# Antibody substitutions against an HTH arsR-type domain-containing protein

Target, an HTH arsR-type domain-containing protein from the FCB group: MRSVEEQCRILKAIGHPYRMEIILGLKKDGCSVTAIQKKLGIPQPTISHHLMVLKNLGILRNRRVGKKICYCVEMEEIKEILKLLAGD

Starting antibody Fv, numbered sequentially along each chain: VH: QVQLQQPGAELVKPGASVKLSCKASGYSFFLFETNWVKQRPGQGLEWIGNILDDEFYPHYNEKFKNKATLTVDTSSSTAYMQLSSLTSDDSAVYYCANILRNDFYWGQGTLVTVSA VL: DIVMTQAAPSVPVTPGESVSISCRSSKSLLDSSGQTFLYWFLQRPGQSPQLLIYRASNRFSGVPDRFSGSGSGTAFTLRISRVEAEDVGVYYCLQASTHLRTFGAGTKLELK

Here is the predicted structure of the unmutated complex.
Amino acid sequence: MRSVEEQCRILKAIGHPYRMEIILGLKKDGCSVTAIQKKLGIPQPTISHHLMVLKNLGILRNRRVGKKICYCVEMEEIKEILKLLAGD
Amino acid sequence: QVQLQQPGAELVKPGASVKLSCKASGYSFFLFETNWVKQRPGQGLEWIGNILDDEFYPHYNEKFKNKATLTVDTSSSTAYMQLSSLTSDDSAVYYCANILRNDFYWGQGTLVTVSA
Amino acid sequence: DIVMTQAAPSVPVTPGESVSISCRSSKSLLDSSGQTFLYWFLQRPGQSPQLLIYRASNRFSGVPDRFSGSGSGTAFTLRISRVEAEDVGVYYCLQASTHLRTFGAGTKLELK
């Protein structure tokens, strides 16, 4: 069970527009970070930072697929929040 | 719109420290990357470092790693840069600049004069 | 570290002429997403810098269409057609493709 402090850190993290768009893009299109970075128009070090924040909170998980690192939304609570925000 | 307010000038003595402020007004202050830039009189622009977001991860140009310390006070929507062990080489205008996506907003700069 | 070079410290121009300002990087600025984080700024005398061009070729909102950016890899150009008196100032390129951001030394546009 997550503490209130952990819950707040998770909600704060997804409250950043870059991080929200990363999560939405990964949910829709799978693990491609390159397309999300291009859509956001931000440098690679910048998106790497935001991916690290999301990964360290357990929102995303990564794995290597060949030469690429793929990310997916791992936290089920985030998936449910996104459904509610979209009106599903 | 985001507006960045910096004090116009600071007069300080050699060997002292000064803490420069960059106060944001407008929406989403903590979503902006805050950059700090030095410009000596008649010289070009020199990047000092940045803080990327509300997680307060500072990054520094190696030249300034032992000179500048970047912080943020979320309660006042203010970014700070402390300059330590001031010498005449530190006399310059110091700008803050905030970036989100393709938006790039500059403060008016603070003139720091290091004089005995 | 990426070094940004603006070879010309100043460029004289007559109003109405066109001018090009060059910026070169020591390494390619093309990142793995296919983007290039190269910016152009104008600093008029006594003023803060203002953004003209982002990601090498995109005009920032409100910038006149006489300003255009081009280039890729390691070589970049800012072109100003029909120069006006208000275009006088120092032009800087900035790379932001790495975590260490780097300015060029600047090119001063001067009226003849």

All structures and binding outcomes here were computed predictions, and none was measured experimentally.

## The VL loops and their VH partners

The first mutant combined VL Phe37Asp and VL Arg55Lys. Its predicted hold on the target was looser, so the starting design remained the parent sequence. VL Phe37 had rested against target Gly41, Ile42 and Pro43, while VL Arg55 only grazed Gly41. The mutant could not be placed reliably. A carboxylate probably suited this nonpolar loop poorly, though the two substitutions were not separated.

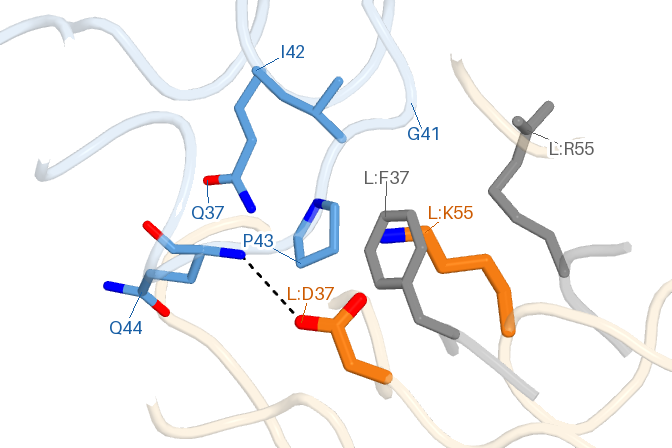
VL Phe37Asp and VL Arg55Lys near target Gly41, Ile42 and Pro43, with old side chains in gray, new ones in orange and target residues in blue. In every panel, a dashed line is a polar contact in that particular model; the description keeps to bonds found in a majority of the models.

The mutant with VH Asp54Glu and VL Gln35Leu was predicted to perform on a par with the parent sequence and was not kept. The longer VH Glu54 turned a simple contact with target Lys12 into a salt bridge. VL Leu35 lay against target Lys38 and Gly41 but gave up the glutamine's hydrogen bond to the backbone of target Gln37. The gains and losses may have cancelled.

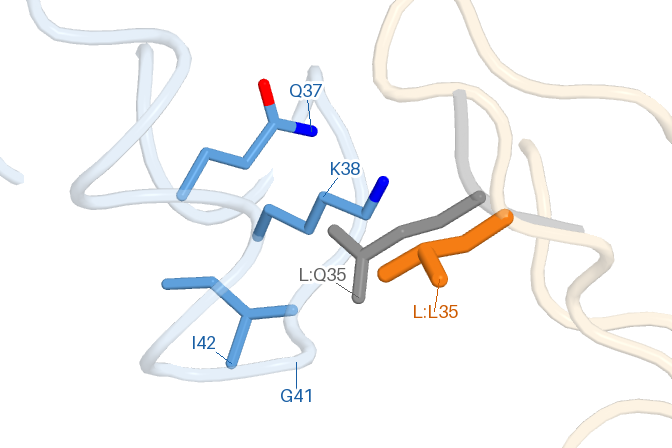
VL Gln35Leu beside target Gln37, Lys38, Gly41 and Ile42.

VH Leu100Val with VL Ala96Gly left predicted affinity at about the level of the parent sequence, which was retained. The shorter VH Val100 largely withdrew from target Tyr18, and VL position 96 only brushed target Pro43 before and after. VH Phe30 and Phe32 replaced VH Leu31 against target Pro17, and VH Phe32 also reached Tyr18, perhaps compensating for the valine.

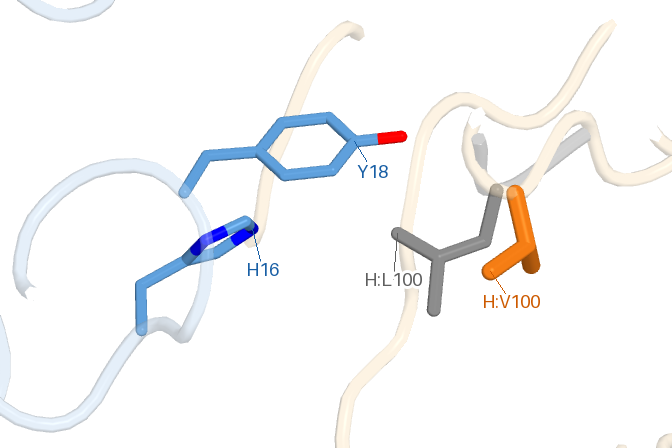
VH Leu100Val near target His16 and Tyr18.

The binder was next changed by VH Asp54Gly and VL Ser33His. Severe impairment of predicted binding followed, and the mutant was dropped. VH Asp54 had touched target Lys12 and VL Ser33 target Gln37, but no dependable complex now emerged. Glycine may have loosened CDR-H2, or histidine may have crowded the serine's site.

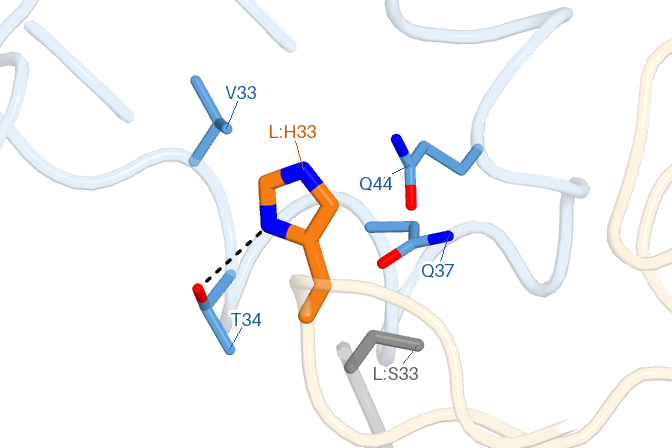
VL Ser33His near target Val33, Thr34, Gln37 and Gln44.

With VL Gln35Thr and VL Ser97His, the modelled interaction lost strength against the parent sequence, and neither was kept. VL Thr35 lost the hydrogen bond to the backbone of target Gln37 and scarcely reached target Lys38. VL His97 skimmed target Pro43 and Pro45, adding little to the serine's faint contact with Pro45. Leucine at VL 35 had also lacked the hydrogen bond, so the threonine's shorter reach was a more plausible cost.

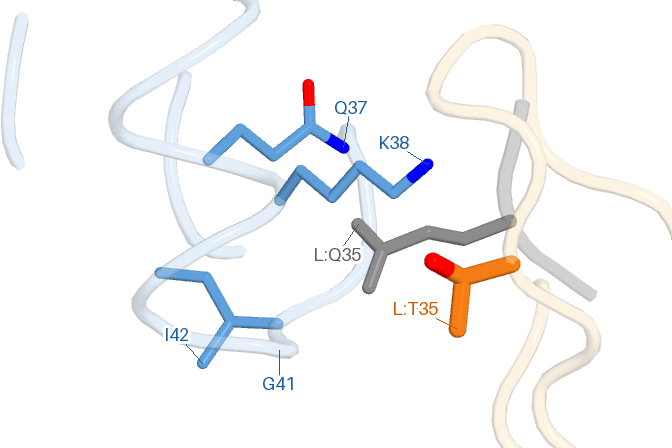
VL Gln35Thr beside target Gln37, Lys38, Gly41 and Ile42.

## VL Phe37 and the VH loops

VH Arg101Tyr was paired with VL Phe37Lys. The predicted grip was far looser, and the parent sequence stayed. VH Arg101 had lain against target Tyr18, hydrogen-bonded to it through its own backbone, and formed a salt bridge with target Glu21. The mutant had no reliable binding position. It both removed that charge pair and put a charge against the target's Gly41–Pro43 loop, so the loss could not be assigned to one substitution.

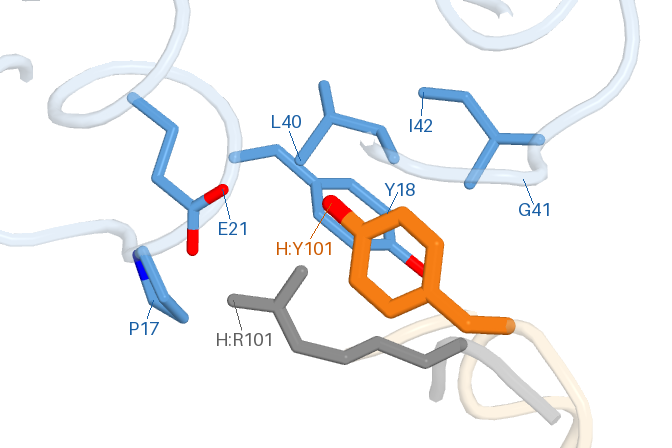
VH Arg101Tyr, overlaid on the parent sequence's pose, near target Pro17, Tyr18, Glu21 and Leu40.

The form carrying VH Leu100Trp and VL Phe37Leu was predicted to perform much worse than the parent sequence and was discarded. How it would sit on the target was unresolved. Tryptophan may have been too bulky for the leucine's place against target Tyr18. Alternatively, VL Leu37, although nonpolar, may have lacked the flat face that phenylalanine had presented to target Gly41, Ile42 and Pro43.

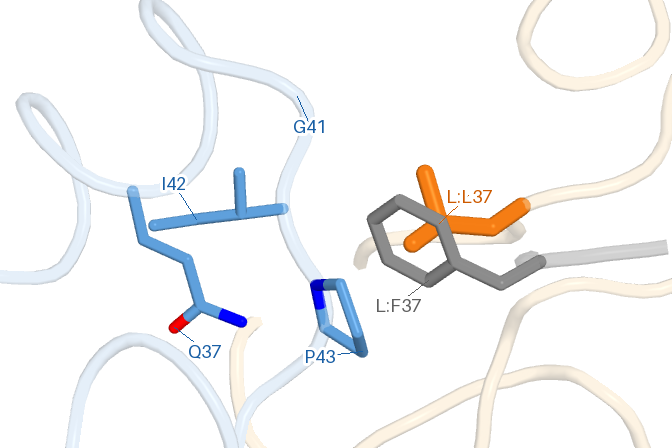
VL Phe37Leu beside target Gln37, Gly41, Ile42 and Pro43.

Relative to the parent sequence, VH Glu33Arg with VH Glu55Tyr sharply lowered predicted affinity and was not adopted. VH Glu33 had only grazed target Thr46, and VH Glu55 had leaned on target Val53. These modest contacts did not explain why no credible complex formed. Removing acidic groups and adding a positive one may have been unfavorable near a surface bearing target Lys12 and Arg19.

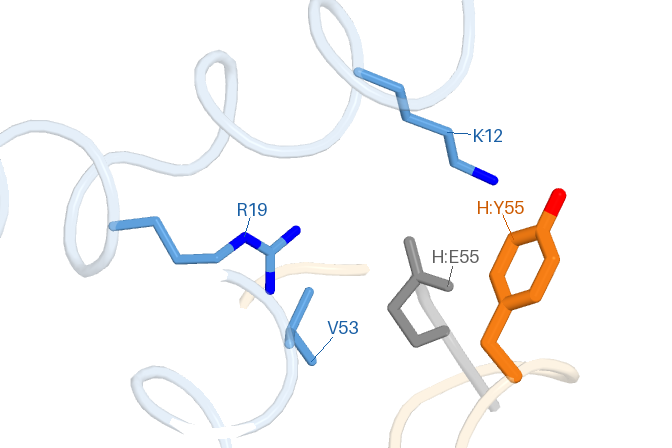
VH Glu55Tyr, overlaid on the parent sequence's pose, near target Lys12, Arg19 and Val53.

VH Asp53Ser and VL Phe37Ile together brought a large impairment in predicted binding, leaving the parent sequence in place. VH Asp53 had made a salt bridge with target Arg19, a hydrogen bond with His49, and close contacts with His49 and His50. Serine could not supply the charge, and VL Ile37 again removed the ring from the target's Gly41–Pro43 loop. Either could have explained the lack of a settled binding position.

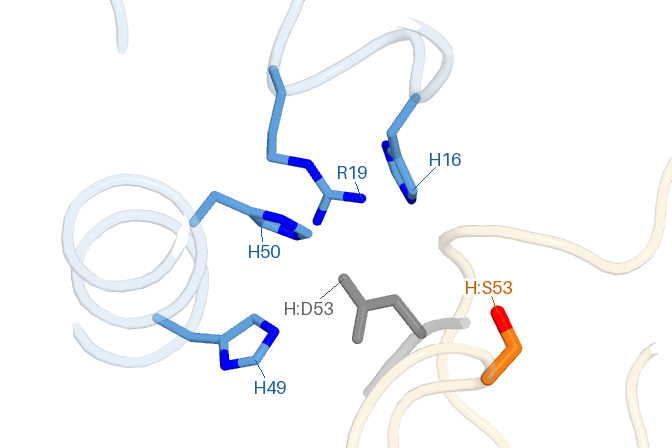
VH Asp53Ser, overlaid on the parent sequence's pose, near target His16, Arg19, His49 and His50.

## Around target Gln37, Pro43 and Tyr18

The interaction made by the VL Asp31Glu and VL Ala96Leu mutant was predicted to gain strength, and this became the parent sequence. VL Glu31 kept the aspartate's hydrogen bond to target Gln37, reached target Pro43 and Gln44, and hydrogen-bonded to the Gln44 backbone. VL Leu96 settled against Pro43, which alanine had only brushed. Both longer side chains seemed to fill gaps, though their shares were unknown. Elsewhere, VH Glu55 gained a salt bridge with target Lys12, and VH Leu31 lost contact with target His16.

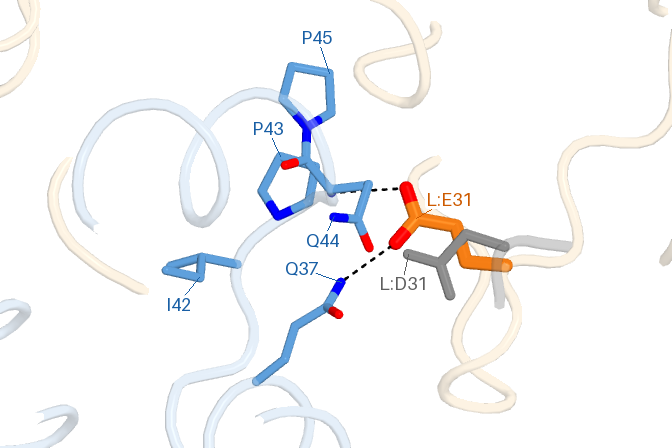
VL Asp31Glu beside target Gln37, Ile42, Pro43, Gln44 and Pro45.

The next mutant carried VH Leu100Pro and VL Glu31Arg. Its predicted hold was much looser than that of the new parent sequence, and it was set aside. No trustworthy complex was obtained. Arginine could not accept hydrogen bonds as VL Glu31 presumably had at target Gln37 and Gln44, while proline may have distorted CDR-H3 beside target Tyr18.

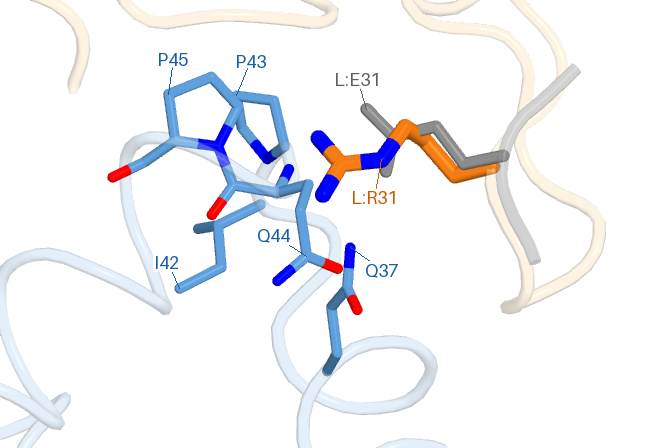
VL Glu31Arg, overlaid on the parent sequence's pose, near target Gln37, Pro43 and Gln44.

The mutant with VH Asp53Tyr and VH Arg101Met was predicted to perform worse than the parent sequence and was not kept. VH Met101 preserved the arginine's contact and backbone hydrogen bond with target Tyr18. VH Tyr53 made no lasting contact, forfeiting the bonds to target Arg19 and His49. VH Asp54 took over Arg19, but both it and VH Glu55 lost their salt bridges to target Lys12. The missing carboxylate at VH 53 thus seemed the likelier cause.

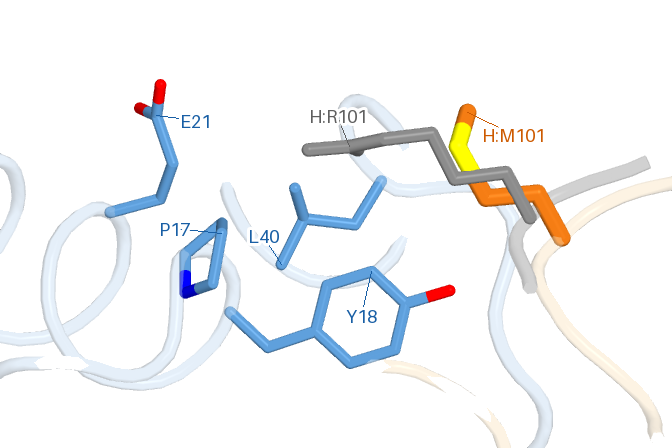
VH Arg101Met beside target Pro17, Tyr18, Glu21 and Leu40.

VH Phe56Met with VL Ser33Asp lowered predicted affinity from the baseline of the parent sequence, which stood. VH Met56 lost the phenylalanine's contact with target Val53. VL Asp33 pressed against target Gln37 and Lys38, which serine had only skimmed in this parent, and hydrogen-bonded to the Lys38 backbone. The added contacts brought no net benefit, perhaps because of the lost ring or the cost of partly burying a charge.

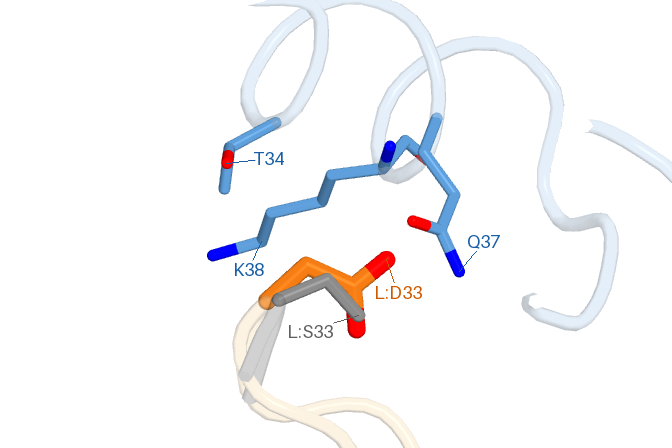
VL Ser33Asp beside target Thr34, Gln37 and Lys38.

Introducing VH Leu100His and VL Leu96Met had essentially no net effect on predicted binding, and the parent sequence was retained. VH His100 stayed against target Tyr18 and added a hydrogen bond to it, which may only have repaid the cost of shedding water. VL Met96 covered target Pro43 as leucine had, suggesting that either nonpolar side chain served.

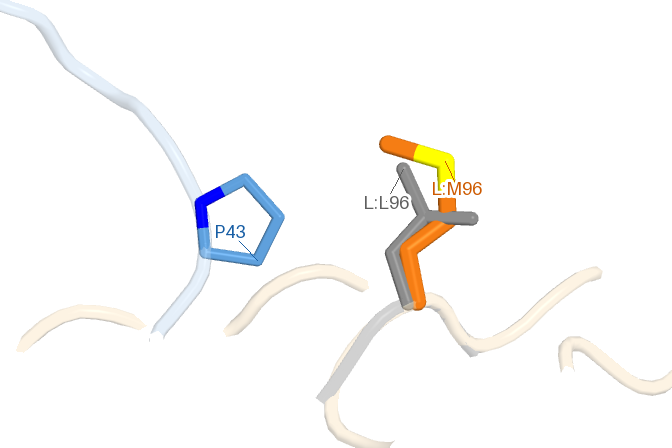
VL Leu96Met beside target Pro43.

## The contacts at target His49 and Tyr18

With VH Leu52Ala and VL Phe37Leu, the modelled interaction lost much of the parent sequence's strength, and the mutant was dropped. Alanine was probably too short to replace VH Leu52 against target His49, while VL Leu37 removed the ring from target Gly41, Ile42 and Pro43. As with every mutant lacking VL Phe37, the complex could not be placed with confidence.

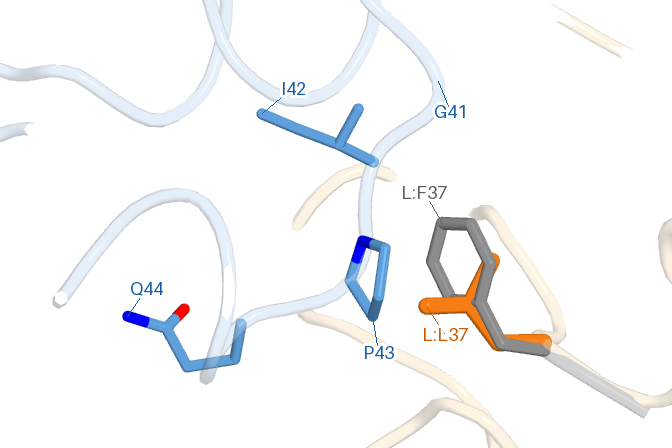
VL Phe37Leu, overlaid on the parent sequence's pose, near target Gly41, Ile42, Pro43 and Gln44.

VH Leu52Tyr was combined with VH His59Tyr. The predicted hold was tighter, and both were carried into the parent sequence. VH Tyr52 kept the contact with target His49 and extended to Thr46. VH Tyr59 lay against His49 and hydrogen-bonded to it, where histidine had hardly reached. Enclosing that imidazole with aromatic rings apparently outweighed the loss of contacts between VH Glu55 and target Lys12, and between VH Phe56 and target Val53.

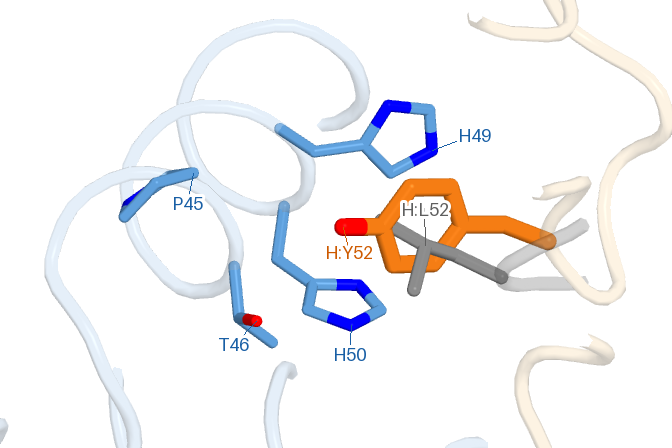
VH Leu52Tyr beside target Pro45, Thr46, His49 and His50.

The form with VH Leu100Phe and VH Arg101Tyr was predicted to outperform the parent sequence and replaced it. VH Phe100 covered target Pro17 as well as Tyr18. VH Tyr101 kept both the contact and the backbone hydrogen bond with Tyr18 and also reached target Leu40. The rings probably covered this nonpolar patch more fully. The earlier loss with VH Arg101Tyr may therefore have come from its partner, VL Phe37Lys, although the parent sequence had also changed and no longer used the salt bridge to target Glu21.

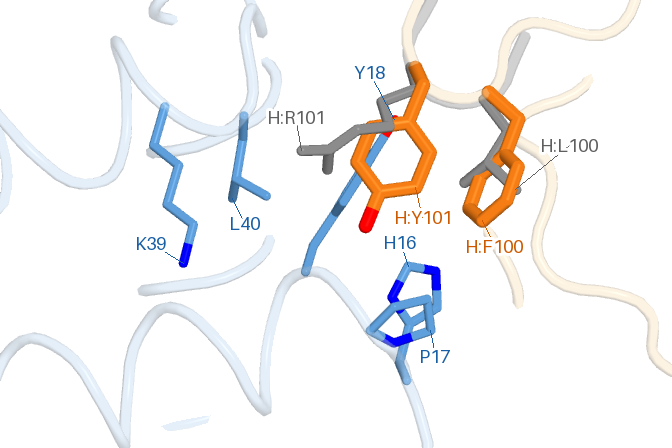
VH Leu100Phe and VH Arg101Tyr near target His16, Pro17, Tyr18 and Leu40.

## The assembled interface

This last mutant was the best overall, with a confidently modelled interface and much stronger predicted binding than the starting design. It carried VH Leu52Tyr, His59Tyr, Leu100Phe and Arg101Tyr, together with VL Asp31Glu and Ala96Leu.

Final sequence: VH: QVQLQQPGAELVKPGASVKLSCKASGYSFFLFETNWVKQRPGQGLEWIGNIYDDEFYPYYNEKFKNKATLTVDTSSSTAYMQLSSLTSDDSAVYYCANIFYNDFYWGQGTLVTVSA VL: DIVMTQAAPSVPVTPGESVSISCRSSKSLLESSGQTFLYWFLQRPGQSPQLLIYRASNRFSGVPDRFSGSGSGTAFTLRISRVEAEDVGVYYCLQLSTHLRTFGAGTKLELK

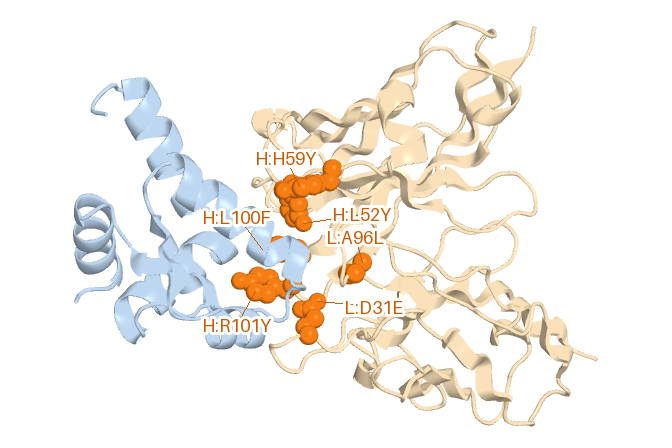
The whole final complex, with the target in pale blue, the binder in pale orange and side chains that differ from the start as orange spheres.

## What the target favored

Because substitutions came in pairs, preferences at single positions remained inferences. In VH, the predictions favored aromatic cover for two patches: tyrosines at 52 and 59 around target His49, and Phe100 and Tyr101 over target Pro17, Tyr18 and Leu40. They also favored keeping a carboxylate at VH 53 for target Arg19. VH Leu31 at target His16 and Pro17, and VH Tyr57 along the target's His49–Asn56 helix, contributed contacts but were never varied.

In VL, the predictions favored Phe37 on the target's Gly41–Pro43 loop, leucine or methionine at 96 against Pro43, and glutamate at 31, long enough to bridge target Gln37 and the Gln44 backbone. At VL 35, glutamine or leucine reached target Lys38, and a small serine suited VL 33.

The changes to avoid, as predicted, were above all replacing VL Phe37, even with an aliphatic residue, and removing the charge of VH Asp53. Arginine at VL 31 or VH 33, glycine at VH 54, alanine at VH 52, and proline or tryptophan at VH 100 appeared only in much weaker mutants, though their partners may have been responsible. An extra hydrogen bond or salt bridge did not reliably help. Predicted gains came when longer or aromatic side chains covered more of the target while keeping the contacts already made at those positions.